Client: The target is a eukaryotic cullin neddylation domain-containing protein, or one domain of it, and the binder is an 87-residue minibinder.

Target sequence: MGGGDISHSFIWWIVEEQASTTERVYQDRQYQIDAAIVRIMKMRKTLSHNLLVSEVYNQLKFPVKPADLKKRIESLIDRDYMERDKENPNQYNYVA

Starting binder: PSSEERRRRQREIFRRVMRRAREQGLSAEEAVYLLAEEFEEFLEGDPELTAVFVAFLQYLLFLVRNEGLDLDELEEYFEEFLDLMDP

This is the structural model for those sequences.
């Protein structure tokens, strides 16, 4: 609930969270993206699209364009690692 | 509002921010903060959408500071992000 002075707290939250080291291991981006998505979905079992994207970007330590993330999600669905929920199209289910 | 109205409003805000950033000569970092400010009302009352926008804005700030993302690249990243949000 965003009452009061939202812009101050929202902006400060962004700045405070930027303290991690910039240690980078440059590897095959497709493999790393797929591994992150599968790891998240395996742990959560069911997760909304927005929360999946949020968790992926919270974990990424290298440049990943959103179009590439979209392609990886679609690829994992096509390969039956995860699926869209039949009743809620904005939700993914892990496929064991 | 309908999914189409929400998508149109997202892009209106985005285009306005990028136009203002270029007119005012803002850095990519300043443009990230302007995006955060201008989207705050749009995100009000939607915690999941707020979470994903915050995560992505923090990620953009990381790229600006550590990878030297410039304003043109930032615009491309954010445009693709809005497309990604249209499942």
């Amino acid at each position: 609930m965003g009452g009061g002075d939202i812009s101050h707290s929202f902006i400060w939250w962004i700045v405070e969270e930027q303290a991690s080291t910039t240690e980078r291991v440059y590897q095959d981006r497709q493999y790393q993206i797929d591994a992150a998505i599968v790891r998240i979905m395996k742990m959560r079992k069911t997760l909304s699209h927005n929360l999946l994207v949020s968790e992926v970007y919270n974990q990424l330590k290298f440049p990943v364009k959103p179009a590439d993330l979209k392609k990886r999600i679609e690829s994992l669905i096509d390969r039956d690692y995860m699926e869209r929920d039949k009743e809620n199209p904005n939700q993914y289910n892990y496929v064991a | 509002p309908s999914s189409e109205e929400r998508r149109r409003r997202q892009r209106e805000i985005f285009r306005r921010v990028m136009r203002r950033a270029r007119e005012q000569g803002l850095s990519a970092e300043e443009a990230v903060y302007l995006l955060a400010e201008e989207f705050e009302e749009f995100l009000e009352g939607d915690p999941e959408l707020t979470a994903v926008f915050v995560a992505f804005l923090q990620y953009l700030l990381f790229l600006v500071r550590n990878e030297g993302l410039d304003l043109d690249e930032l615009e491309e990243y954010f445009e693709e992000f809005l497309d990604l949000m249209d499942p």

Where do they meet?

Consultant: Mainly along the target stretch from Ser48 to Lys70, two helices joined by a loop, which faces the binder's third and fourth helices. Every structure and outcome here is computed, and none comes from an assay.

Client: Each trial mutates the template, meaning the best binder so far. With aspartate in place of Glu40 and methionine in place of Glu76, is binding worse than at the start?

Consultant: Yes, it is predicted to be far worse. Binder Glu40, in the second helix, loses its contact with target Phe10, and the pose shifts. Uncharged methionine also cannot keep the salt bridge from Glu76, in the fourth helix, to target Lys65. Either loss could matter.

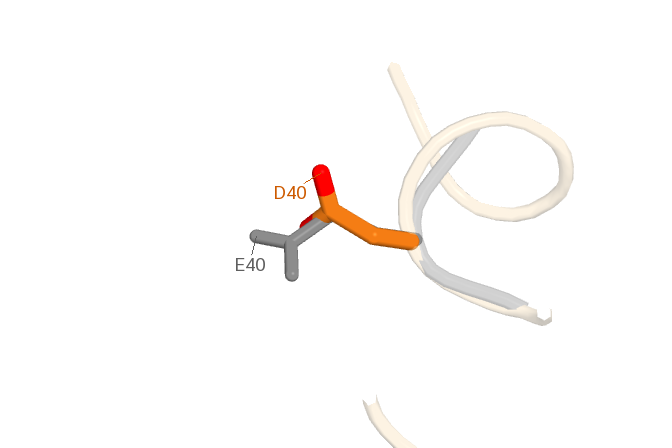
Aspartate (orange) in place of Glu40 (gray), with the old binder overlaid on the new pose and no target residue, blue in other close-ups, near enough to draw. Throughout, dashed lines are the polar contacts of just the one model drawn; a bond that most other predictions lack is treated as absent in the text.

Client: Do alanine in place of Val64 and alanine in place of Arg65 weaken or strengthen binding?

Consultant: They weaken predicted binding. Neither third-helix position holds a lasting target contact before or after, so direct contacts don't explain it. The pose shifts, suggesting an indirect effect.

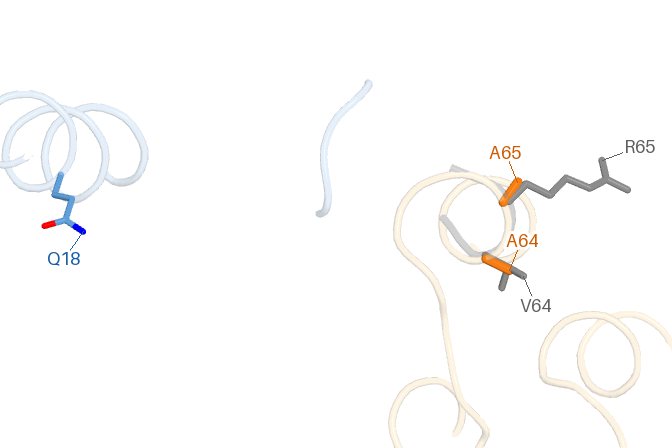
Alanines in place of Val64 and Arg65, with target Gln18.

Client: Would tyrosine in place of Glu48 and glutamine in place of Glu67 improve the template?

Consultant: No, the prediction is a large setback. In the template's third helix, Glu48 hydrogen-bonds to target Ser48 and touches Leu51, while Glu67 forms a salt bridge with target Arg24 and touches Pro63. The variant cannot be placed reliably, so its contacts are unknown.

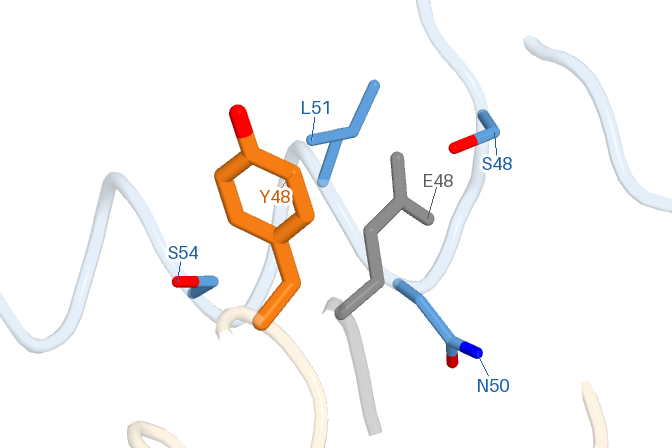
Tyrosine in place of Glu48, with target Ser48, Asn50, Leu51 and Ser54.

Client: Say whether methionine in place of Phe62 and tyrosine in place of Met85 hurt or help.

Consultant: They help predicted binding, and both enter the template. Flexible Met62, in the third helix, lies against target Lys61 as the ring did. In the binder's tail, Met85 rested on target Asn50, whereas Tyr85 only grazes it and His49. Binder Asp86 gains a backbone hydrogen bond to that asparagine. Neither mutation can take sole credit.

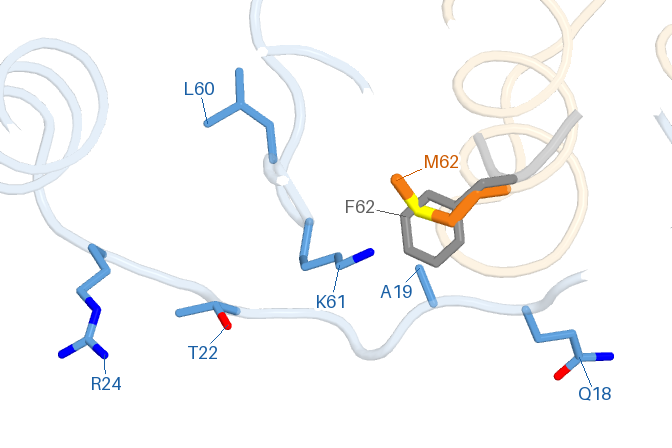
Methionine in place of Phe62, with target residues including Arg24, Leu60 and Lys61.

Client: Do leucine in place of Ala55 and phenylalanine in place of Leu84 loosen or tighten the grip?

Consultant: They greatly loosen the modelled grip, leaving no dependable pose. Binder Ala55 sits against target Ser54, and Leu84, in the fourth helix, nestles among target Val53, Pro66 and Lys70. Both replacements are bulkier, so crowding is plausible.

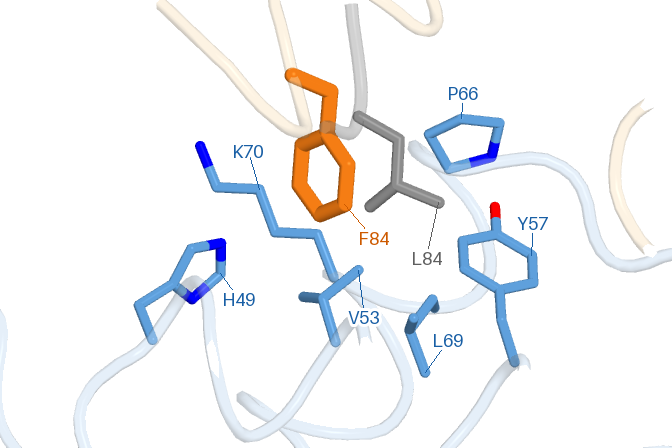
Phenylalanine in place of Leu84, with target His49, Val53, Tyr57, Pro66, Leu69 and Lys70.

Client: Is the variant with glutamine in place of Glu80 worse than the template?

Consultant: No, it is predicted to be about equivalent, and the template stays. Like glutamate, this fourth-helix glutamine touches target Pro66 and hydrogen-bonds to the backbone of Ala67, suggesting the charge is dispensable. Contact with target Lys65 and the bond from binder Asp86 to target Asn50 disappear at little apparent cost.

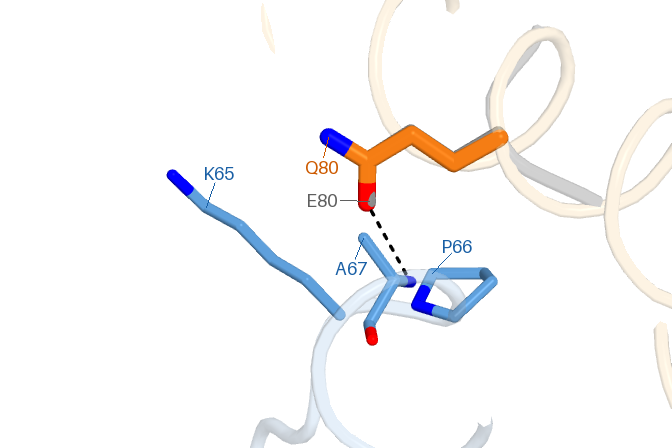
Glutamine in place of Glu80, with target Lys65, Pro66 and Ala67.

Client: Does tyrosine in place of Glu67 weaken or strengthen binding?

Consultant: It strengthens predicted binding and is carried forward. In this template, Glu67 touches only target Pro63. Tyrosine keeps that contact, adds target Phe62 and hydrogen-bonds to the backbone of Lys61. A ring tipped with a hydroxyl seems to suit a loop offering both nonpolar surface and exposed backbone.

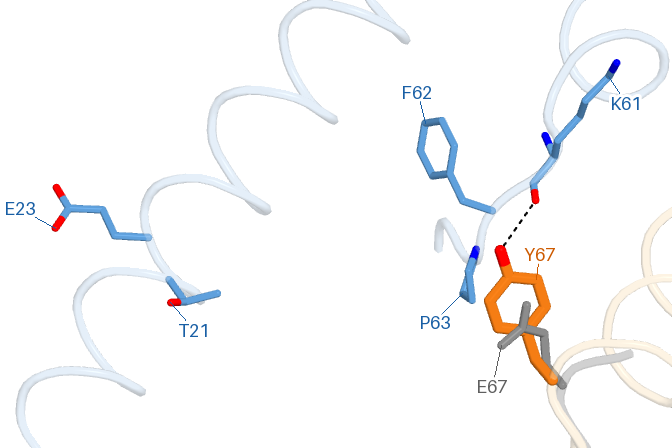
Tyrosine in place of Glu67, with target residues including Lys61, Phe62 and Pro63.

Client: Would leucine in place of Phe56 and leucine in place of Tyr59 be an improvement?

Consultant: No, a large predicted setback, with no trustworthy pose. In the template's third helix, Phe56 meets target Tyr57 and Pro66. Binder Tyr59 lies against target Tyr57 and Leu60 and hydrogen-bonds to the backbone of Phe62 and Val64. Leucine lacks both the rings' reach and the hydroxyl, which probably undermines this central patch.

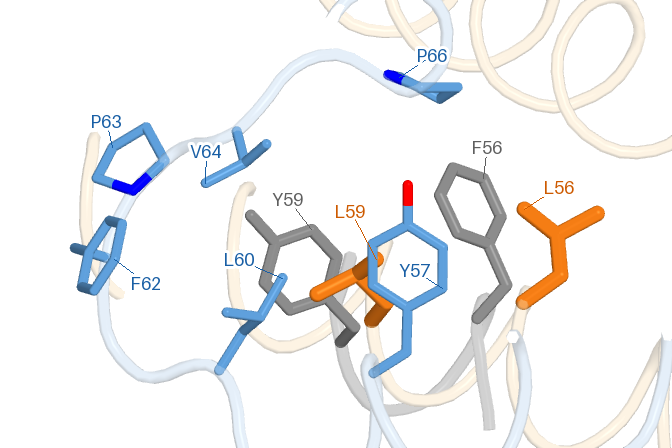
Leucines in place of Phe56 and Tyr59, overlaid on the earlier pose, with target residues including Tyr57, Phe62, Val64 and Pro66.

Client: Do arginine in place of Tyr67 and methionine in place of Tyr85 hurt or help?

Consultant: They hurt predicted binding badly. Binder Met85 regains target Asn50, but Arg67 keeps none of tyrosine's loop contacts. The pose shifts, binder Met62 leaves target Lys61, and binder Tyr59 loses its bond to target Phe62. A disturbed hold on the loop may be responsible.

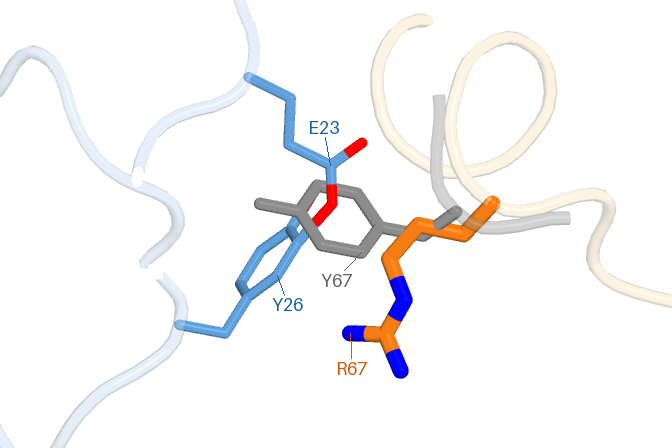
Arginine in place of Tyr67, with the old binder overlaid on the new pose beside target Glu23 and Tyr26.

Client: What happens to the grip with valine in place of Ala51 and aspartate in place of Glu80?

Consultant: It is expected to weaken. Binder Ala51 makes a backbone hydrogen bond to target Ser54, whereas branched valine merely brushes that serine and target Leu51. Aspartate keeps only target Pro66 and is probably too short to bond with the backbone of Ala67.

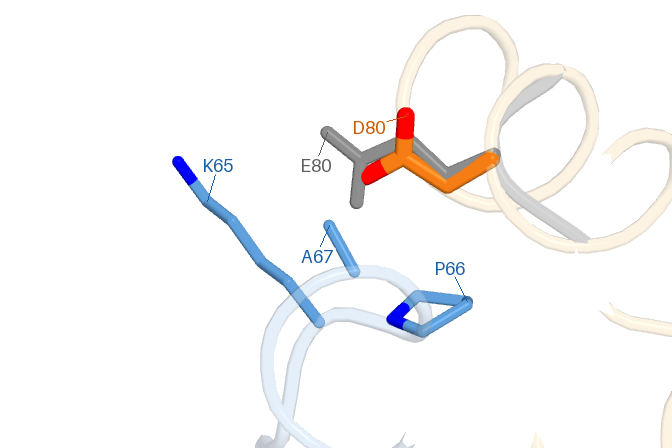
Aspartate in place of Glu80, with target Lys65, Pro66 and Ala67.

Client: Is binding worse with threonine in place of Asp70?

Consultant: No, it is computed to be about the same, so the template stands. Neither residue steadily engages the target from this binder loop, which may explain the tolerance.

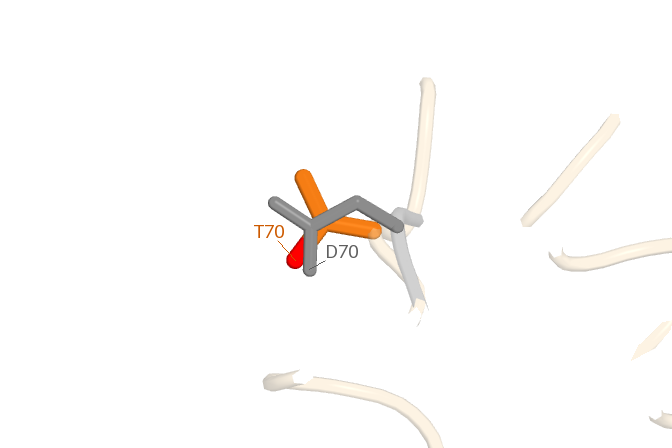
Threonine in place of Asp70, with no target residue near enough to draw.

Client: Do methionine in place of Glu48 and proline in place of Asp86 weaken or strengthen binding?

Consultant: They weaken it sharply in the prediction. Methionine still touches target Leu51 but loses the hydrogen bond to Ser48. Proline, which has no backbone NH, touches target Asn90 and gives up the backbone bond to Asn50. Binder Ala51 also loses its bond to target Ser54, so several polar losses may add up.

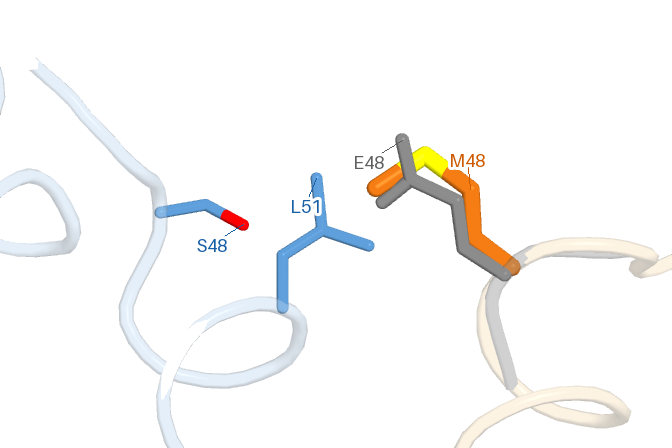
Methionine in place of Glu48, with the old binder overlaid on the new pose beside target Ser48 and Leu51.

Client: Would glutamine in place of Pro87 improve the template?

Consultant: No, it is a lateral change in predicted binding and isn't kept. The template's terminal proline has no stable contact, while glutamine touches target His49 and makes a backbone hydrogen bond to target Arg84. Contacts at a presumably mobile chain end may be worth little.

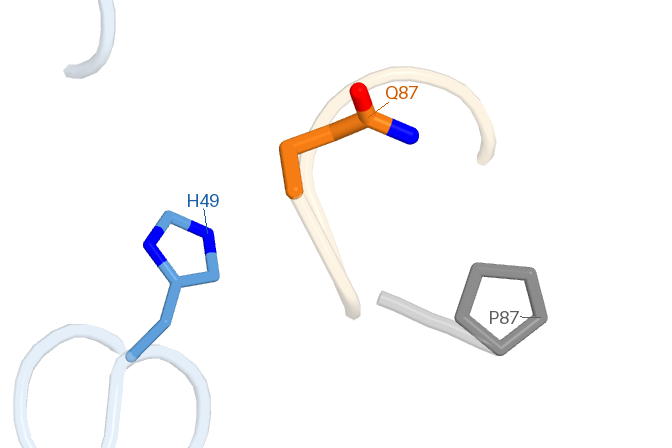
Glutamine in place of Pro87, with the old binder overlaid on the new pose beside target His49.

Client: Say whether glycine in place of Tyr59 and methionine in place of Leu84 hurt or help.

Consultant: They greatly hurt predicted binding, and no reliable pose emerges. Glycine removes the ring and hydroxyl that engage the target loop, and it tends to destabilize helices. Methionine may fit less snugly than leucine among target Val53, Pro66, Leu69 and Lys70, but this trial cannot separate the effects.

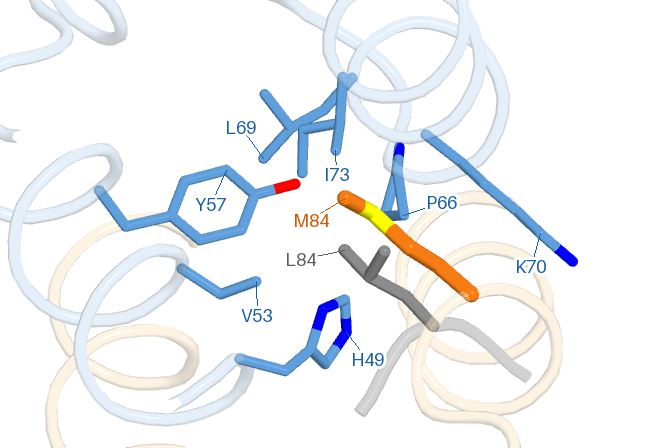
Methionine in place of Leu84, overlaid on the earlier pose, with target residues including Val53, Pro66, Leu69 and Lys70.

Client: Is the grip weaker or stronger with arginine in place of Tyr67 and glutamine in place of Glu76?

Consultant: Much weaker, as modelled, with the binder's placement uncertain. Arginine removes the ring lying against target Phe62 and Pro63, and neutral glutamine cannot form a salt bridge with target Lys65. Both could contribute.

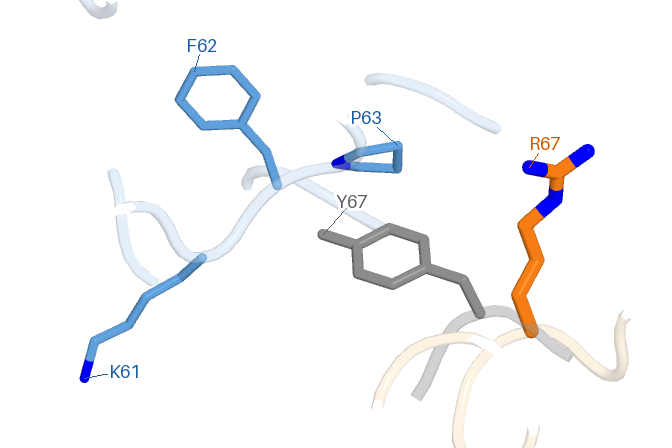
Arginine in place of Tyr67, with target Lys61, Phe62 and Pro63.

Client: Is a variant with aspartate in place of Glu76 and tyrosine in place of Phe81 worse than the template?

Consultant: Yes, far worse by prediction. Aspartate keeps the charge yet loses target Lys65, suggesting that reach matters. Binder Phe81, in the fourth helix, rests on target Pro66, which the more polar tyrosine only skims. The binder's third helix also loses contacts with target Val53, Ser54 and Leu60.

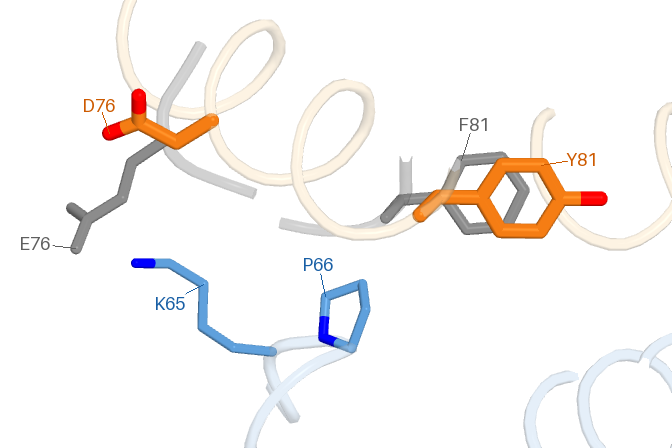
Aspartate in place of Glu76 and tyrosine in place of Phe81, with target Lys65 and Pro66.

Client: Do histidine in place of Glu48 and isoleucine in place of Val52 weaken or strengthen binding?

Consultant: They weaken computed binding. Histidine loses target Ser48 and Leu51, while isoleucine retains valine's contacts with target Asn50, Val53 and Ser54. Binder Ala51, Phe81 and Leu84 also lose contacts, so either the missing glutamate or the added bulk may unsettle the fit.

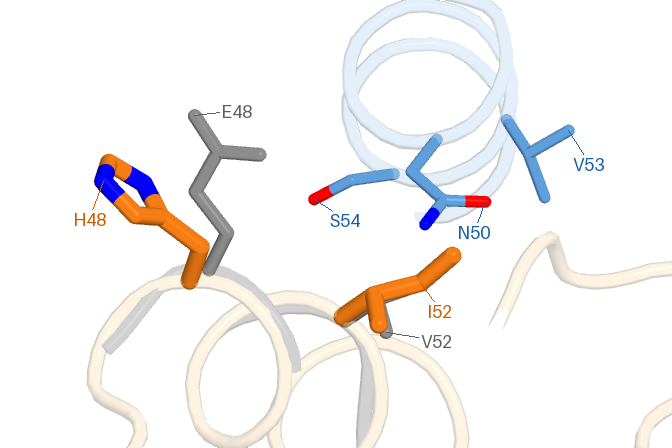
Histidine in place of Glu48 and isoleucine in place of Val52, with the old binder overlaid on the new pose beside target Asn50, Val53 and Ser54.

Client: Would alanine in place of Phe42 and valine in place of Glu73 improve the template?

Consultant: Yes, a predicted improvement, and both are kept. These positions, in the second and fourth helices, have no lasting target contact before or after. Binder Phe81 now reaches target Tyr57, perhaps because the helices settle differently, though the contacts don't establish why.

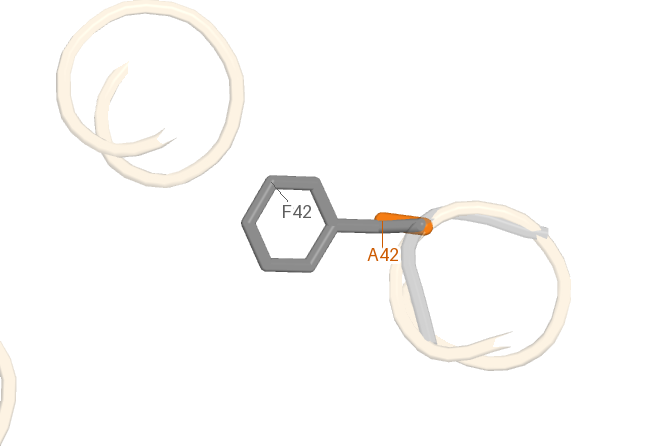
Alanine in place of Phe42, with no target residue near enough to draw.

Client: Do phenylalanine in place of Met62 and glutamate in place of Tyr67 hurt or help?

Consultant: They hurt predicted binding. Phenylalanine still meets target Lys61, but glutamate keeps only target Pro63, and binder Phe81 and Leu84 lose target Tyr57. This agrees with the earlier gain from tyrosine alone, though position 62 may contribute.

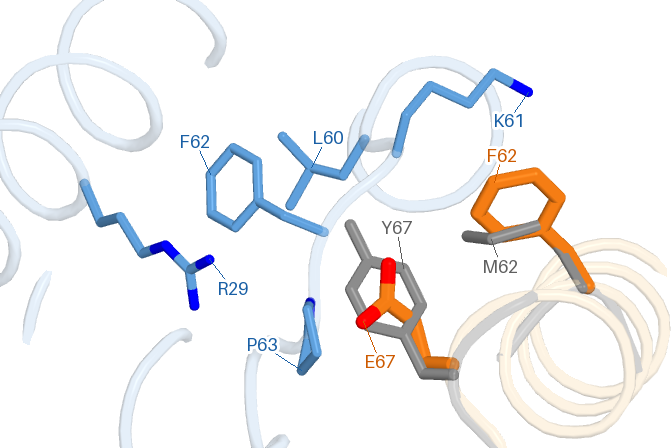
Phenylalanine in place of Met62 and glutamate in place of Tyr67, with target Arg29, Leu60, Lys61, Phe62 and Pro63.

Client: Which design comes out best overall?

Consultant: The one carrying Ala42, Met62, Tyr67, Val73 and Tyr85. It is predicted to bind far better than the start, with a confidently modelled interface.

Its sequence is: PSSEERRRRQREIFRRVMRRAREQGLSAEEAVYLLAEEFEEALEGDPELTAVFVAFLQYLLMLVRNYGLDLDVLEEYFEEFLDLYDP

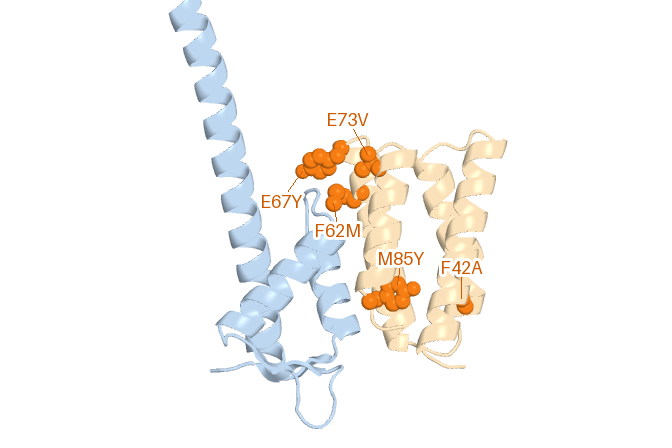
The final complex, with the target pale blue, the binder pale orange and side chains that differ from the start as orange spheres.

Client: What does this target want from a binder?

Consultant: The predictions favor a nonpolar center, with binder Phe56, Phe81 and Leu84 against target Tyr57 and Pro66, and binder Tyr77 alongside. At the target loop they favor tyrosines at binder positions 59 and 67, which combine packing with hydrogen bonds to the backbone. Tyr67 is the only gain traced to a single mutation.

Around that center, they favor binder Glu48 for target Ser48, binder Glu76 for target Lys65, and glutamate or glutamine at position 80 for the backbone of target Ala67. Compact binder residues Ala51, Val52 and Ala55 suit the close approach to target Ser54.

They disfavor shortening those polar side chains, adding bulk at snug positions, and stripping the rings from binder positions 56, 59 and 67. These warnings come from paired mutations, so individual blame is uncertain. Positions away from the interface also deserve care, since changing them can move predicted binding either way.